A phenylalanine on one strand of the target, an archaeal DUF2283 domain-containing protein, offers its ring to both chains of an antibody Fv. Nearby lie further hydrophobic strand residues, a helix and several charged side chains.

Target sequence: MENKNFSYDSYSDSLIIINRQENEIVRKNFEVGDIIFSLTGKGKIVGIEIREFSSFLESCNLDSKIAETLSSVEFIINVKKEAIFSVLKIGFLQGNVEVTKNIPLVMPLINQ

Starting Fv: VH: EVQLVESGPGLVKPSETLSLTCTVSRFSLSYFLLTWIRQPPGKGLEWIGGILGGALTEYSSWAKSRVTISVDTSKNQFSLKLSSVTAADTAVYYCARSGGDDSPDALLPGLWGQGTLVTVSS VL: DIQMTQSPSSLSASVGDRVTITCQSIKSSKDLYLGWYQQKPGKAPKLLIYEASSLQSGVPSRFSGSGSGTDFTLTISSLQPEDFATYYCAGADFDSYWITFGQGTKVEIK

Residues are numbered sequentially along each chain, not by an antibody scheme. All structures and binding effects here are computed, not measured, and may be mistaken.

The first mutant is heavy-chain R97Y/light-chain Y97I. The arginine, in CDR-H3, hydrogen-bonds to the backbone of target Ser59, and the tyrosine, in CDR-L3, rests on target Ala83 and Phe85. This mutant is expected to be a much weaker binder than the start, our working design. It has no reliable pose, but losing either the long hydrogen-bond donor or the aromatic ring could be responsible.

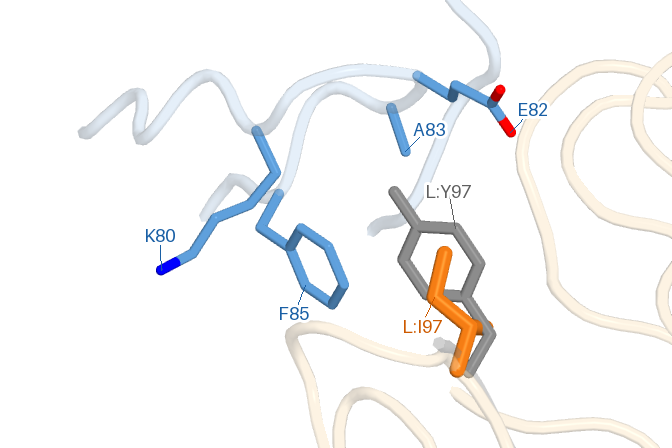
Light-chain Y97I, overlaid on the earlier pose near target Ala83 and Phe85, with the old side chain gray, the new one orange and the target blue. Throughout, dashed lines are the polar contacts of just the one model drawn; the text follows the consensus of the predictions, so the two can differ.

Heavy-chain A55W/G99M enlarges two small residues, which graze target Pro108 and Pro104, respectively. A far weaker binder is predicted. Its placement is uncertain; perhaps there is too little room for such bulk.

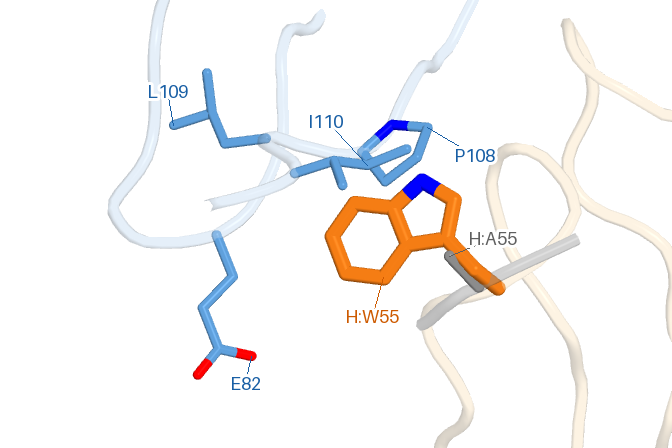
Heavy-chain A55W, overlaid on the earlier pose near target Pro108 and Ile110.

Next comes heavy-chain F32I/D102S. Phe32, in CDR-H1, lies against target Leu105 and pairs backbones with target Val106, while Asp102 only brushes target Asn61. Expected binding falls sharply, and no dependable pose emerges. Isoleucine can make the same backbone bond, so the lost ring is one suspect.

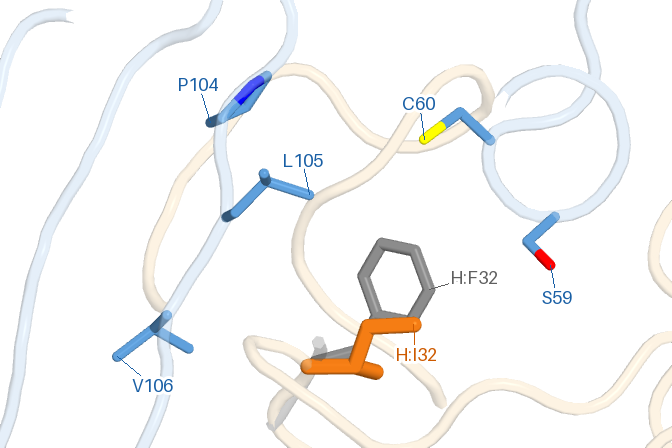
Heavy-chain F32I, overlaid on the earlier pose near target Leu105 and Val106.

Heavy-chain R26D/R97I replaces an arginine that skims target Glu58 and Ser59, along with the one bonded to Ser59. This too is expected to be a much weaker binder. The pose is unresolved, though isoleucine cannot supply that side-chain bond, and aspartate may be unwelcome near Glu58.

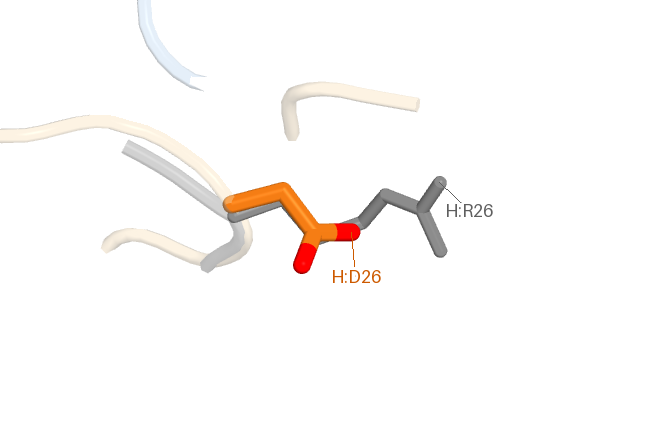
Heavy-chain R26D, overlaid on the earlier pose, with no target residue close enough to draw.

In heavy-chain D101Y/D102F, both aspartates become aromatic. Asp101 has a backbone bond to target Cys60, contact with Leu62 and a salt bridge to Lys101; Asp102 brushes target Asn61. The prediction is a far weaker binder. Without a trustworthy pose, we can only suspect that adjacent rings strain CDR-H3.

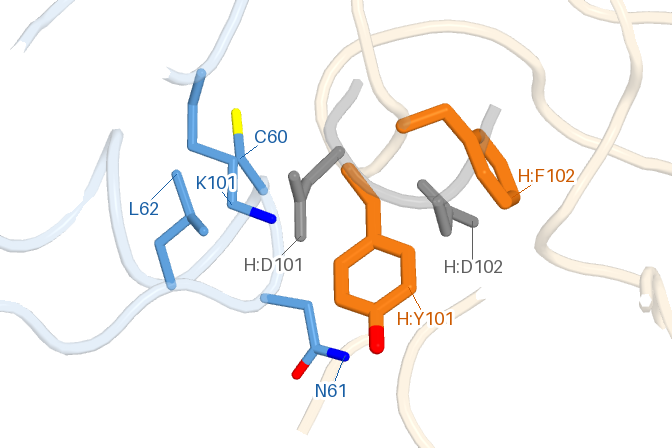
Heavy-chain D101Y/D102F with target Cys60, Asn61, Leu62 and Lys101.

Heavy-chain F32Y/S103I adds a hydroxyl to the ring on target Leu105 and enlarges a serine that grazes target Pro104. Much weaker binding is expected, again with no clear pose. Together with F32I, this suggests a snug, nonpolar seat for phenylalanine, although neither mutation is tested alone.

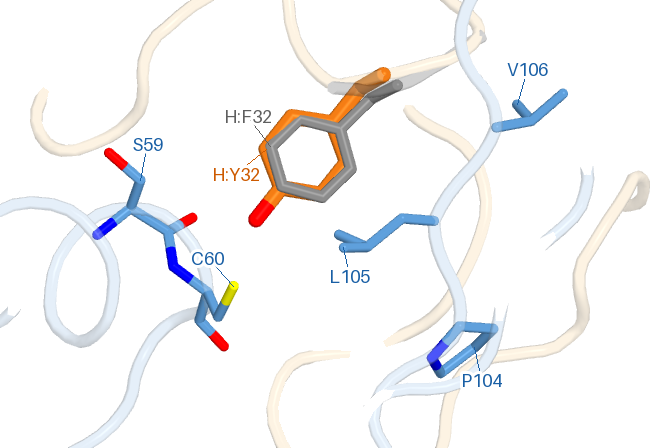
Heavy-chain F32Y, overlaid on the earlier pose near target Leu105 and Val106.

Heavy-chain D101F/light-chain F94V removes the salt bridge to target Lys101 and a ring lying on target Phe85. Predicted binding is about unchanged. Both new side chains touch the target only lightly, but light-chain Tyr97 gains a bond to the backbone of target Lys80, and heavy-chain Glu58 no longer sits close to the like-charged target Glu82. Gains may offset losses, and the salt bridge appears dispensable. The working design remains the start.

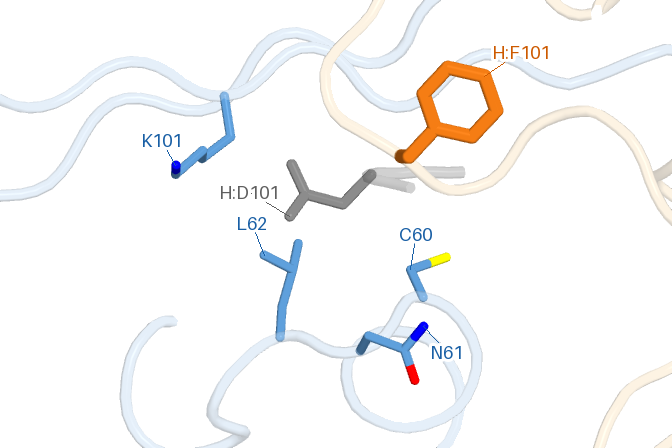
Heavy-chain D101F with target Cys60, Asn61, Leu62 and Lys101.

Heavy-chain R26A/R97M revisits the arginines beside target Ser59. We expect a much weaker binder, for which no convincing pose appears. Methionine is long but cannot donate a hydrogen bond, so reach alone may not suffice at position 97.

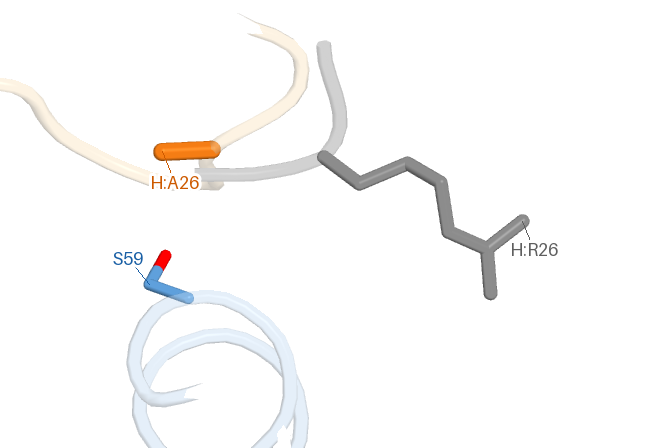
Heavy-chain R26A, overlaid on the earlier pose near target Ser59.

Now consider heavy-chain Y31W/L107W. Tyr31 nestles against target Gly33, Ile35, Phe56 and Met107, bonds to the backbone of Asp34 and pairs backbones with Val106. Heavy-chain Leu107 meets target Phe85. The mutant is expected to be a far weaker binder. Its pose is unsettled; tryptophan lacks tyrosine's hydroxyl and may overfill either site.

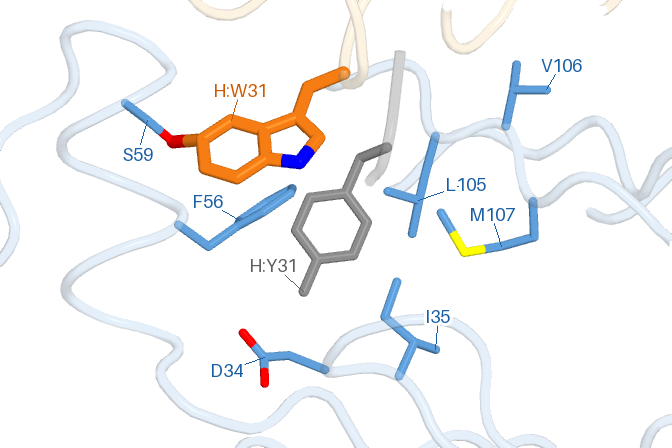
Heavy-chain Y31W with target Asp34, Ile35, Phe56 and Met107.

Heavy-chain L56I/P104S alters a CDR-H2 leucine resting on target Glu82 and a CDR-H3 proline grazing the target's own Pro104. Here a stronger binder is expected, and it becomes the working design. Ile56 also reaches target Pro108, while Ser104 stays peripheral. Heavy-chain Tyr31 adds contact with target Val32 and the Glu58–Glu82 charge pairing disappears, although heavy-chain Ser28 loses its backbone bond to target Ser59. Better hydrophobic packing may explain the gain, but so might a freer loop.

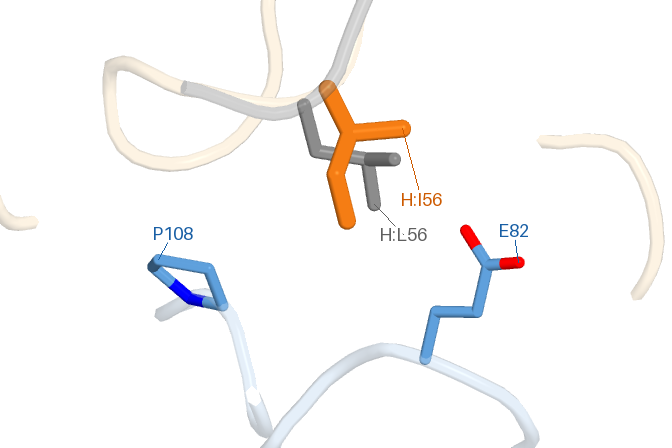
Heavy-chain L56I with target Glu82 and Pro108.

On this background, heavy-chain D101N/D105S neutralizes two aspartates. Asp101 now merely skims target Cys60, Asn102 and Ile103, and Asp105 skims target Pro104. The result is expected to be a much stronger binder, and both mutations join the working design. Asn101 lightly touches target Cys60 and Asn61, and Ser105 still grazes target Pro104, so contacts do not explain the gain. Possibly the loop benefits from shedding charges that lack partners.

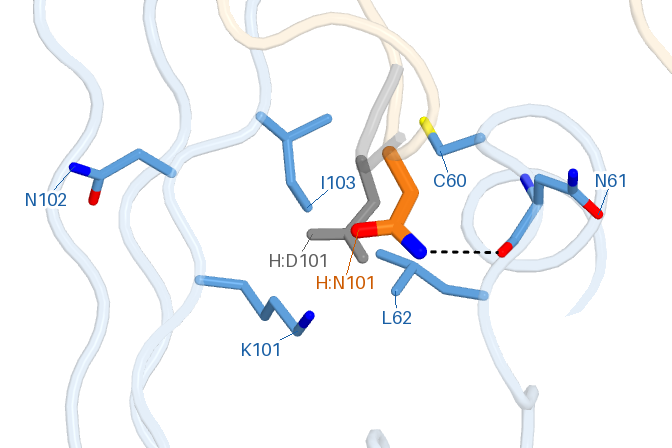
Heavy-chain D101N with target Cys60, Asn61, Asn102 and Ile103.

Heavy-chain S30R/R97D changes a serine lightly touching target Val32, Gly33 and Val106 through Pro108, plus the arginine bonded to target Ser59. Predicted binding drops far below the working design's. Arg30 lies against target Gly33, while Asp97 holds no lasting contact. Heavy-chain Arg26 now bonds to Ser59, but heavy-chain Phe27, Phe32 and Leu52 lose packing on target Ser59, Leu105 and Met107, respectively. Every Arg97 replacement has fared badly, suggesting an anchoring role, though each has a companion mutation.

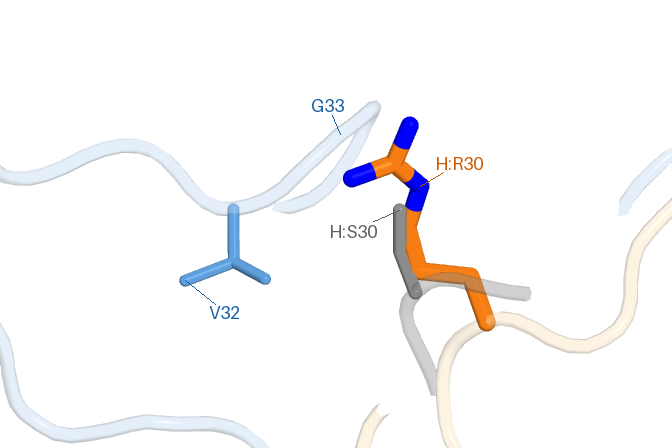
Heavy-chain S30R with target Val32 and Gly33.

Heavy-chain S30I/light-chain D95T changes that serine again, with an aspartate at the fringe of target Lys80 and Lys81. A weaker binder is expected. Ile30 meets target Val32 and Thr95 brushes Lys81, but heavy-chain Ala55 loses its packing on target Pro108. Bulk at position 30 may shift the fit, or the lysines may favor the lost negative charge.

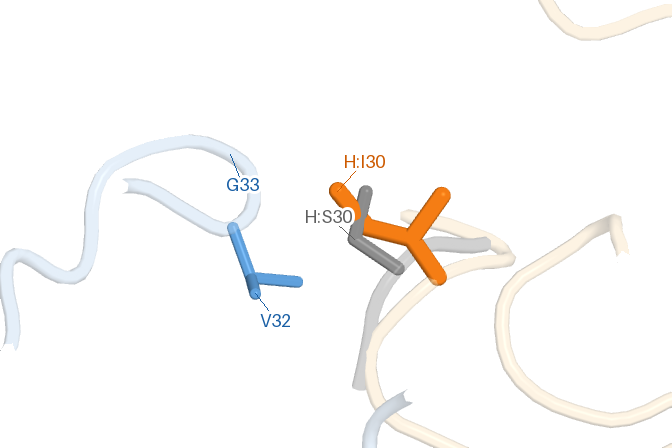
Heavy-chain S30I with target Val32 and Gly33.

Heavy-chain G53L/light-chain F94R replaces a glycine grazing target Pro108 and a phenylalanine lying on target Lys80 and Phe85. Expected binding stays level, and the working design stands. Leu53 adds little contact. Arg94 keeps both packing partners but brings positive charge near Lys80. As with F94V, this position seems not to require a ring.

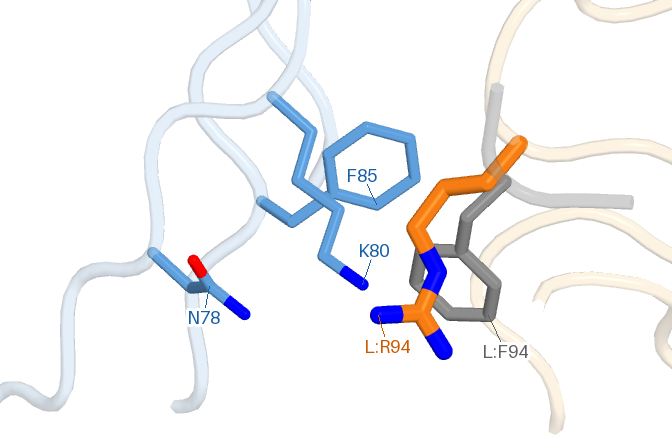
Light-chain F94R with target Asn78, Lys80 and Phe85.

The best design overall carries heavy-chain L56I/D101N/P104S/D105S. It is expected to be a much stronger binder than the start, and its modelled interface is confident.

Final Fv: VH: EVQLVESGPGLVKPSETLSLTCTVSRFSLSYFLLTWIRQPPGKGLEWIGGILGGAITEYSSWAKSRVTISVDTSKNQFSLKLSSVTAADTAVYYCARSGGNDSSSALLPGLWGQGTLVTVSS VL: DIQMTQSPSSLSASVGDRVTITCQSIKSSKDLYLGWYQQKPGKAPKLLIYEASSLQSGVPSRFSGSGSGTDFTLTISSLQPEDFATYYCAGADFDSYWITFGQGTKVEIK

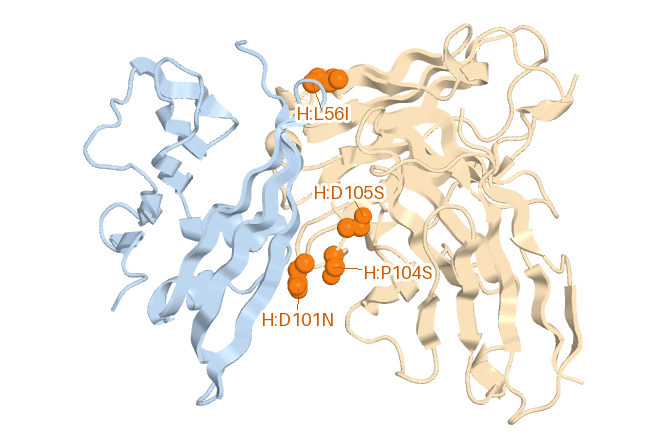
The final complex, with the target pale blue, the binder pale orange and the changed side chains as orange spheres.

What, then, does this target want? The predictions favor heavy-chain Tyr31 against the target's Ile35, Phe56 and Met107 patch and heavy-chain Phe32 on target Leu105, both pairing backbones with target Val106. Heavy-chain Gly100 adds a backbone bond to target Pro104, and heavy-chain Arg97 donates a hydrogen bond to target Ser59. Target Pro108 suits modest aliphatic side chains at heavy-chain 52, 55 and 56. Target Phe85 takes heavy-chain Leu107 and light-chain Tyr97, with light-chain 94 more forgiving, while target Lys80 pairs with light-chain Asp31.

The predictions also favor small, neutral, polar residues at heavy-chain 101, 104 and 105. They argue against replacing heavy-chain Arg97 or Phe32, enlarging heavy-chain Ser30, or crowding the interface with tryptophans. Because every mutation comes in a pair, each single-position preference remains an inference.